The target is a polyketide synthase from Actinomycetes, possibly a single domain of it.

Target sequence: MPVVFLTAYYALRVLAQVQPGESVLVHAAAGGVGMAAVQLARLWGLEVFATASRGKWDTLHTMGCDNTHVADSRTLAFEETFWLTTEGRGVDVVLNSLAGEFTDASLRLLPRGGRFIEMGKTEFGTPRSLPRTILGWPTGLST

Starting binder sequence: DKTAGEKIFEAEKRFLKNNKPSKKNVKKEMKLFDEVYKEYGQDDPEFKKLHKDLMKLFKDYLQ

Every structure here is computed, and the effect of each edit is inferred from predictions rather than measured.

Q: What happens with F to L at position 15 and E to D at position 29 of the binder?

A: The design underperforms the template, our running best, in silico. Binder F15 rests against target R13, while binder E29 hydrogen-bonds to target Y9, forms a salt bridge with R13 and touches L43 and W44. The shorter replacements may fall short of these partners, but the variant has no reliable placement and neither edit can be singled out.

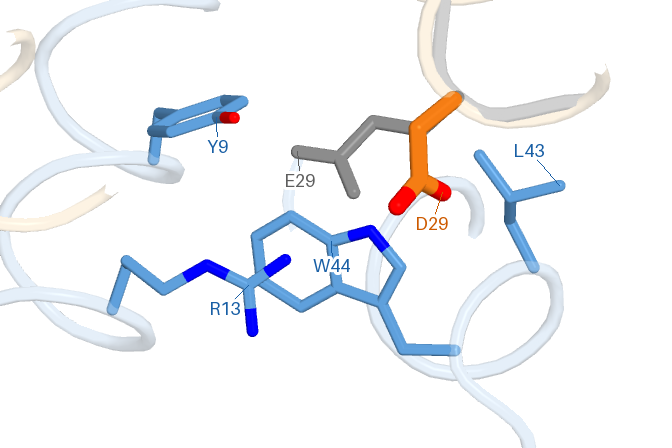
E to D at position 29, overlaid on the template's pose near target Y9, R13, L43 and W44, with the old side chain gray, the new one orange and target residues blue. Here and below, any dashes link polar atoms that lie close in one sampled model; the discussion ignores those that don't recur across predictions.

Q: How about F to L at position 33 with L to M at position 50?

A: This pair ranks lower. In the template, binder F33 lies against target F5, L6 and Y9, and binder L50 also meets L6. Both replacements stay hydrophobic, yet the binding mode becomes uncertain, hinting that shape matters on this patch.

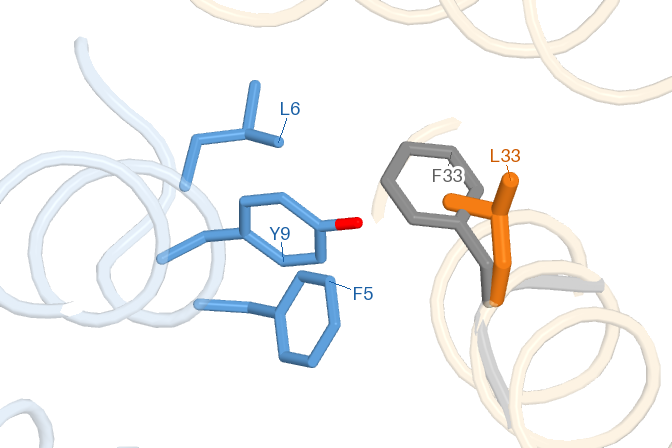
F to L at position 33, overlaid on the template's pose beside target F5, L6 and Y9.

Q: What does A to F at position 4 do?

A: The design ranks about level, and the template stays. Binder A4, in the first helix, only grazes target Y10, whereas the ring reaches L6, T7 and Y10. The extra contact brings no evident gain.

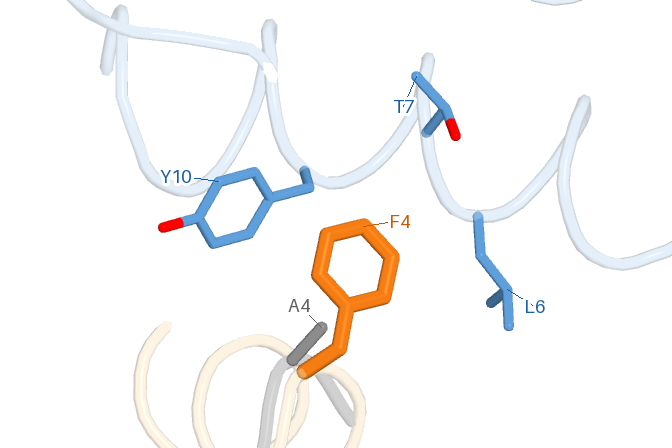
A to F at position 4, with target L6, T7 and Y10.

Q: And I to F at position 8 together with A to L at position 11?

A: The result underperforms in silico. Binder I8 nestles against target L6, Y9 and Y10, and binder A11 against R13 and V14. Enlarging both may crowd the first helix off the target, though the prediction offers no dependable arrangement to check.

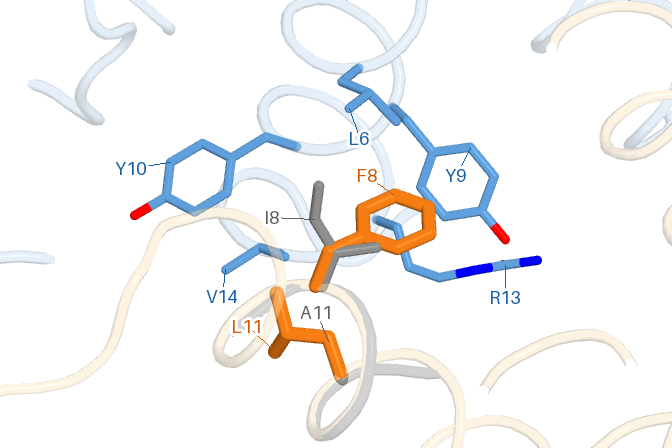
I to F at position 8 and A to L at position 11, overlaid on the template's pose with target L6, Y9, Y10, R13 and V14.

Q: How does E to M at position 29 fare?

A: It ranks lower, with no settled binding mode. Methionine could suit target L43 and W44, but it cannot reproduce glutamate's polar links to Y9 and R13. A flexible hydrophobic chain apparently offers too little in exchange.

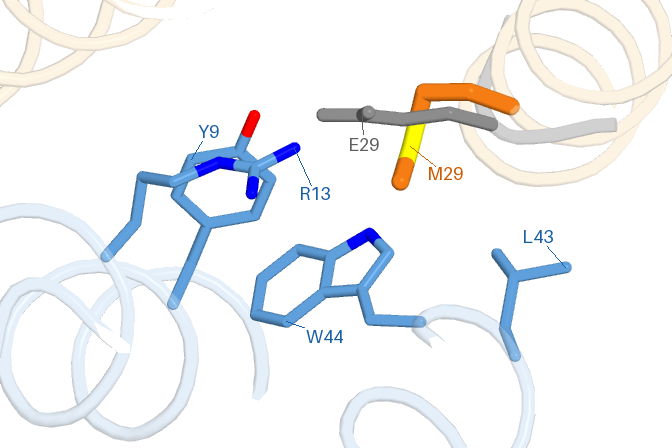
E to M at position 29, with target Y9, R13, L43 and W44.

Q: What about K to V at position 7 plus A to M at position 11?

A: In silico, the pair underperforms, and its placement is unclear. Binder K7 lies along target Y10, a contact that short, branched valine might lose. Methionine adds bulk where alanine meets target R13 and V14. Either edit could be responsible.

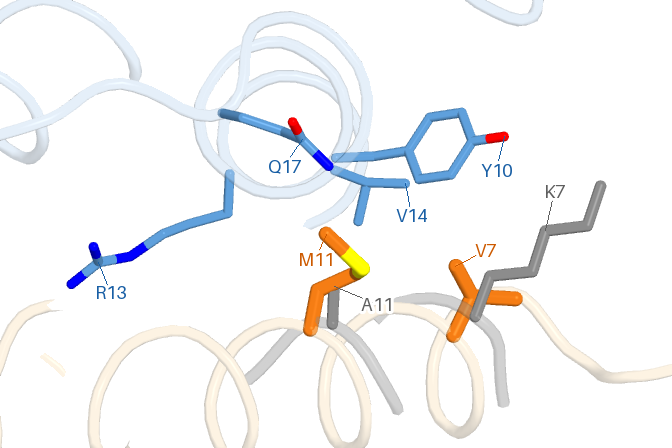
K to V at position 7 and A to M at position 11, with target Y10, R13, V14 and Q17.

Q: What comes of A to D at position 11 alone?

A: The design ranks lower and cannot be placed reliably. Aspartate might seem a natural partner for target R13, but binder A11 also sits against hydrophobic V14. This spot probably has little room or water for a charged group.

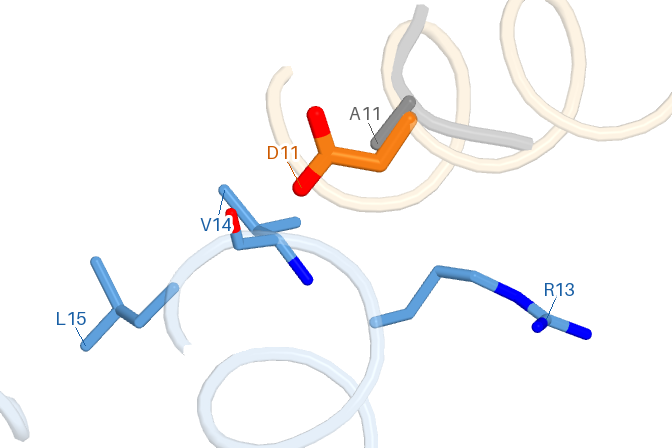
A to D at position 11, overlaid on the template's pose near target R13, V14 and L15.

Q: How does E to R at position 29 compare?

A: It underperforms in silico. The edit replaces the salt-bridge partner of target R13 with another positive charge. Repulsion is a plausible cause, although the modelled complex is too uncertain to show it.

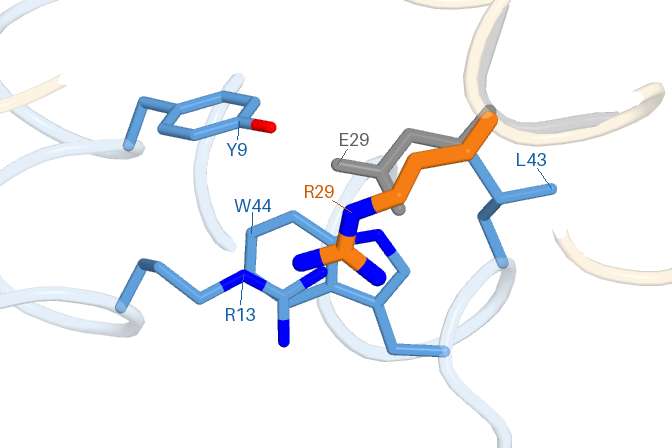
E to R at position 29, overlaid on the template's pose with target Y9, R13, L43 and W44.

Q: What is the effect of K to A at position 28?

A: The ranking is essentially unchanged, and the starting design remains the template. Binder K28, in the second helix, leans on target L43, which alanine only brushes. That contact appears dispensable.

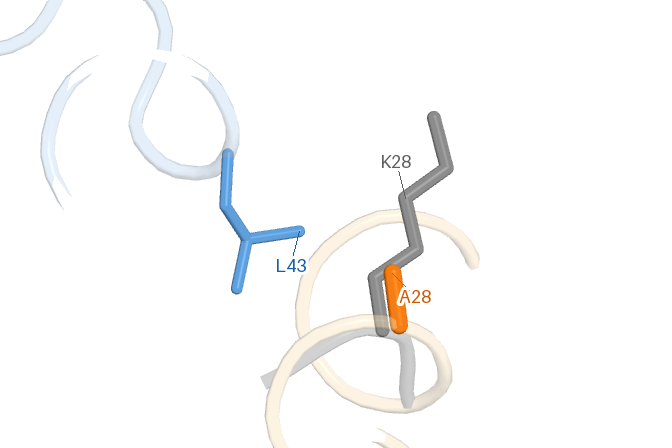
K to A at position 28, beside target L43.

Q: What about R to N at position 14 with V to Q at position 36?

A: This design outperforms in silico and becomes the template, carrying both edits forward. Binder position 14 has no persistent target contact before or after, and Q36 meets target F5 just as valine did. Nearby, binder L32 gains a contact with target Q39. The helix may settle a little differently, but the contacts do not clearly explain the gain or assign it to either edit.

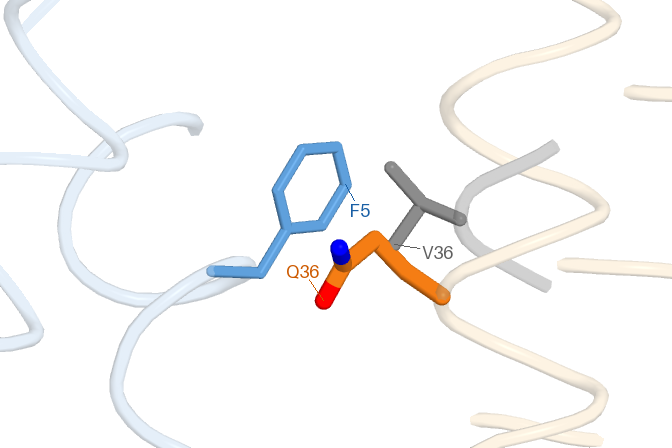
V to Q at position 36, beside target F5.

Q: How do A to F at position 4 and E to Q at position 12 fare together?

A: They rank far lower, leaving the binding mode unresolved. Binder A4 now contacts target Y10, while binder E12 hydrogen-bonds to Y9 and forms a salt bridge with R13. Glutamine keeps the shape but removes the charge needed for that bridge. The new ring could also contribute to the drop.

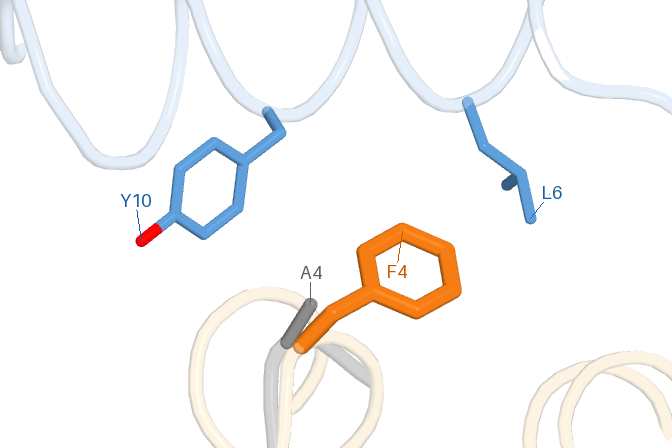
A to F at position 4, overlaid on the template's pose near target L6 and Y10.

Q: What does F to W at position 47 bring?

A: A lower ranking. Binder F47, in the third helix, touches target L6, and tryptophan keeps that contact while adding P2. Elsewhere, binder K7 loses target V14 and binder L32 loses target Q39, so the larger ring may shift the whole binder.

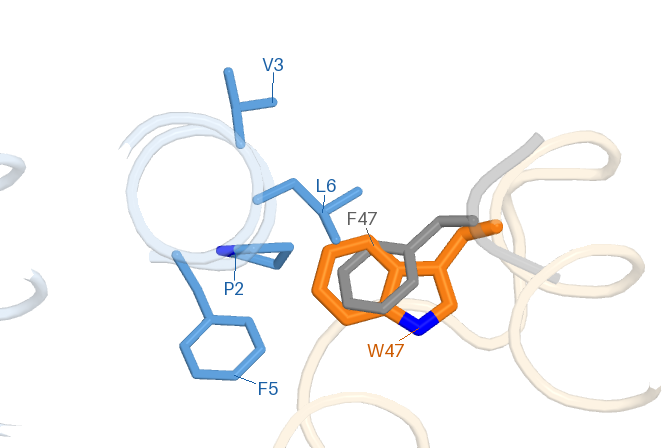
F to W at position 47, with target P2, V3, F5 and L6.

Q: And A to F at position 4 by itself, on the current template?

A: This time it underperforms in silico. The ring keeps target Y10 and adds L6, which binder I8 also picks up. However, binder K7 and I8 both lose target V14, and binder N19 loses its hydrogen bond to target Q19. Here, as on the starting design, more local contact fails to help, perhaps because the ring tilts the first helix.

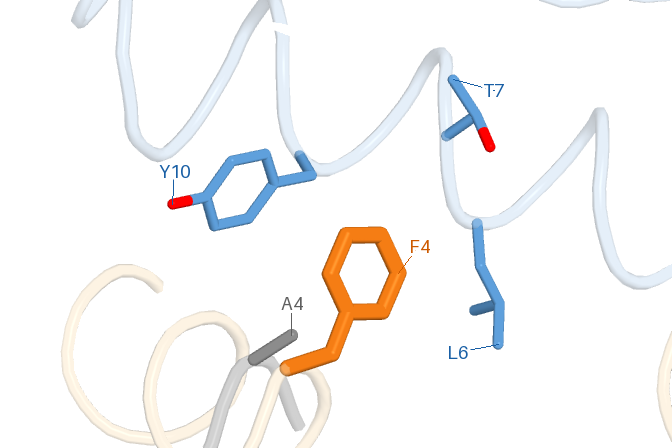
A to F at position 4, with target L6, T7 and Y10.

Q: What happens with L to F at position 32?

A: The design ranks far higher and takes over as the template. Leucine reaches target F5 and Q39, and phenylalanine keeps both while extending to L40 and L43. Binder D44 also gains target V3 and binder F47 gains target F5, while binder K28 lets go of target L43. The broad ring seems to fill a mostly hydrophobic space that leucine only partly covered.

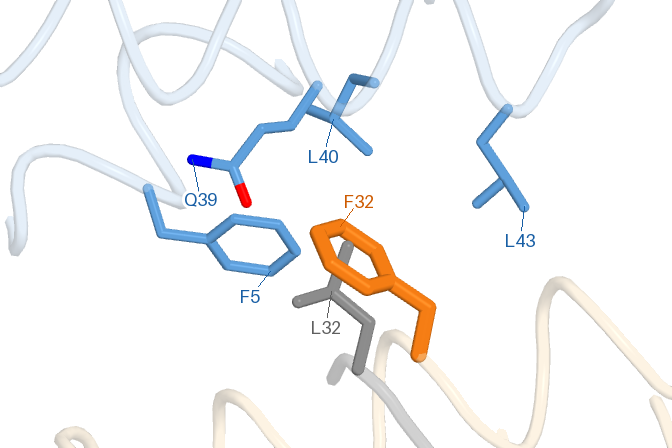
L to F at position 32, with target F5, Q39, L40 and L43.

Q: Next door, what does F to H at position 33 do?

A: It underperforms by a wide margin in silico. Histidine still meets target F5 and Y9 but loses L6. A smaller, more polar ring is probably a poor match for this hydrophobic patch.

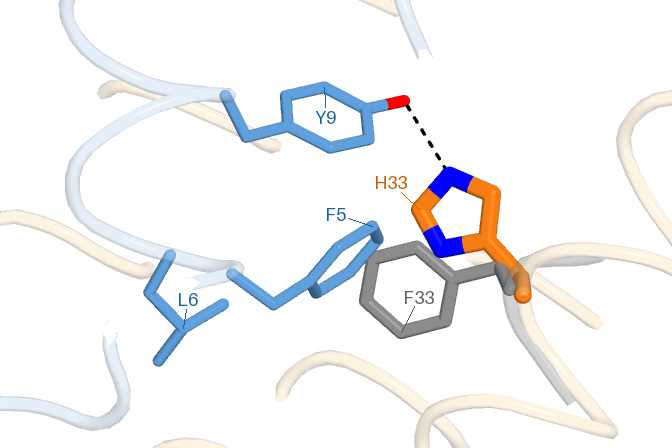
F to H at position 33, with target F5, L6 and Y9.

Q: How about A to W at position 11?

A: The design ranks far lower, with no trustworthy fit to the target. Tryptophan likely cannot squeeze in where alanine meets target R13 and V14. Tight space would also fit the earlier results with aspartate, leucine and methionine, though the last two came with other edits.

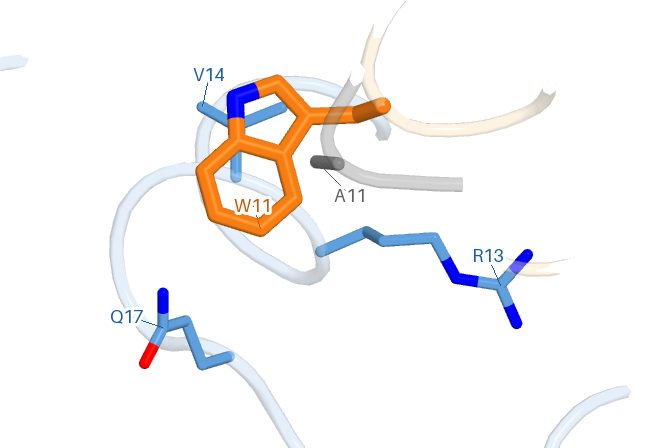
A to W at position 11, with target R13, V14 and Q17.

Q: What comes of E to Y at position 29?

A: It outperforms in silico, and the edit joins the template. Glutamate's hydrogen bonds to target Y9 and W44 and its salt bridge with R13 give way to a ring lying against L43 and W44. Binder E12 keeps its own bridge to target R13 and sits closer against Y9, while binder D44 loses target V3.

The charge at position 29 is therefore not essential here. A broad ring may repay the lost polar links in a way that methionine and arginine did not, though those were tried on the starting design.

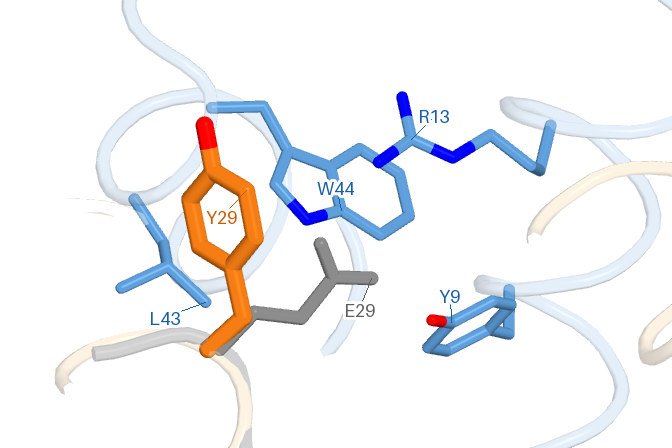
E to Y at position 29, with target Y9, R13, L43 and W44.

Q: What about F to M at position 33 with L to R at position 50?

A: Together they rank far lower, and the binder's position becomes uncertain. Methionine removes the ring facing target F5, L6 and Y9. Binder L50 now only skims target L6, but arginine would bring a charge near that hydrophobic surface. Their effects cannot be separated.

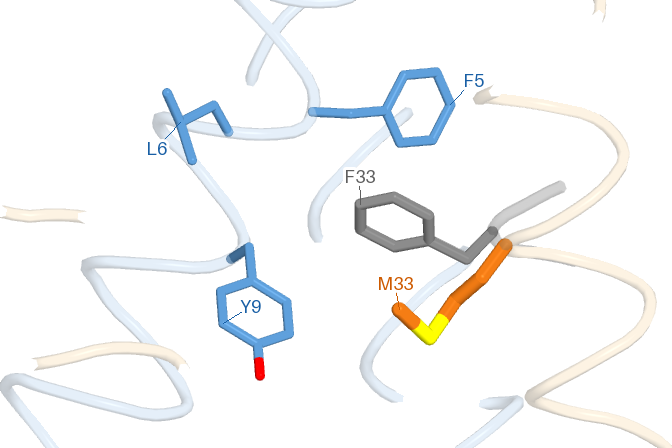
F to M at position 33, with target F5, L6 and Y9.

Q: How do E to I at position 12 and F to W at position 15 fare?

A: The pair heavily underperforms in silico and yields no convincing complex. Isoleucine cannot make glutamate's hydrogen bond to target Y9 or its salt bridge with R13. Tryptophan may also be too large where binder F15 meets target R13 and P20, so the cause remains open.

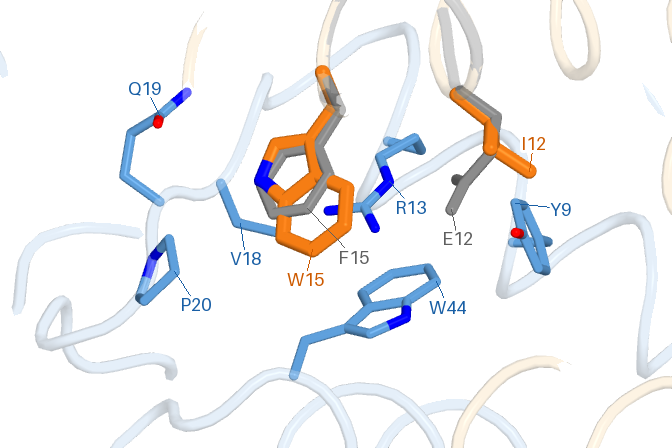
E to I at position 12 and F to W at position 15, overlaid on the template's pose with target Y9, R13, V18, Q19, P20 and W44.

The best design overall carries R to N at position 14, E to Y at position 29, L to F at position 32 and V to Q at position 36. It ranks far higher than the start, and its interface is predicted with confidence.

Final binder sequence: DKTAGEKIFEAEKNFLKNNKPSKKNVKKYMKFFDEQYKEYGQDDPEFKKLHKDLMKLFKDYLQ

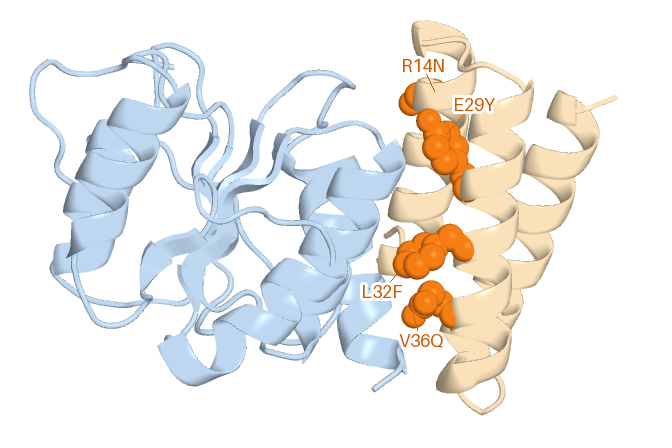
The final complex, with the target pale blue, the binder pale orange and side chains that differ from the start shown as orange spheres.

So what does this target want? The predictions favor aromatic rings along the binder's second helix: F32 against target F5, Q39, L40 and L43, F33 against target F5, L6 and Y9, and Y29 against target L43 and W44. In the third helix, phenylalanine at position 47 suits target P2, F5 and L6 better than tryptophan appears to. N14 and Q36 are favored as a pair, for reasons that remain unclear.

On the first helix, the predictions favor small side chains at binder positions 4 and 11, especially the alanine facing target R13 and V14. They also support keeping binder E12 paired with target Y9 and R13, and binder K7, I8 and F15 along the surface from target Y9 to P20, although these were only changed alongside other edits. They argue against bulk or a negative charge at position 11, methionine or arginine at 29, and a smaller, polar ring at 33. Added size seems to help only where the target has room and the rest of the interface largely holds.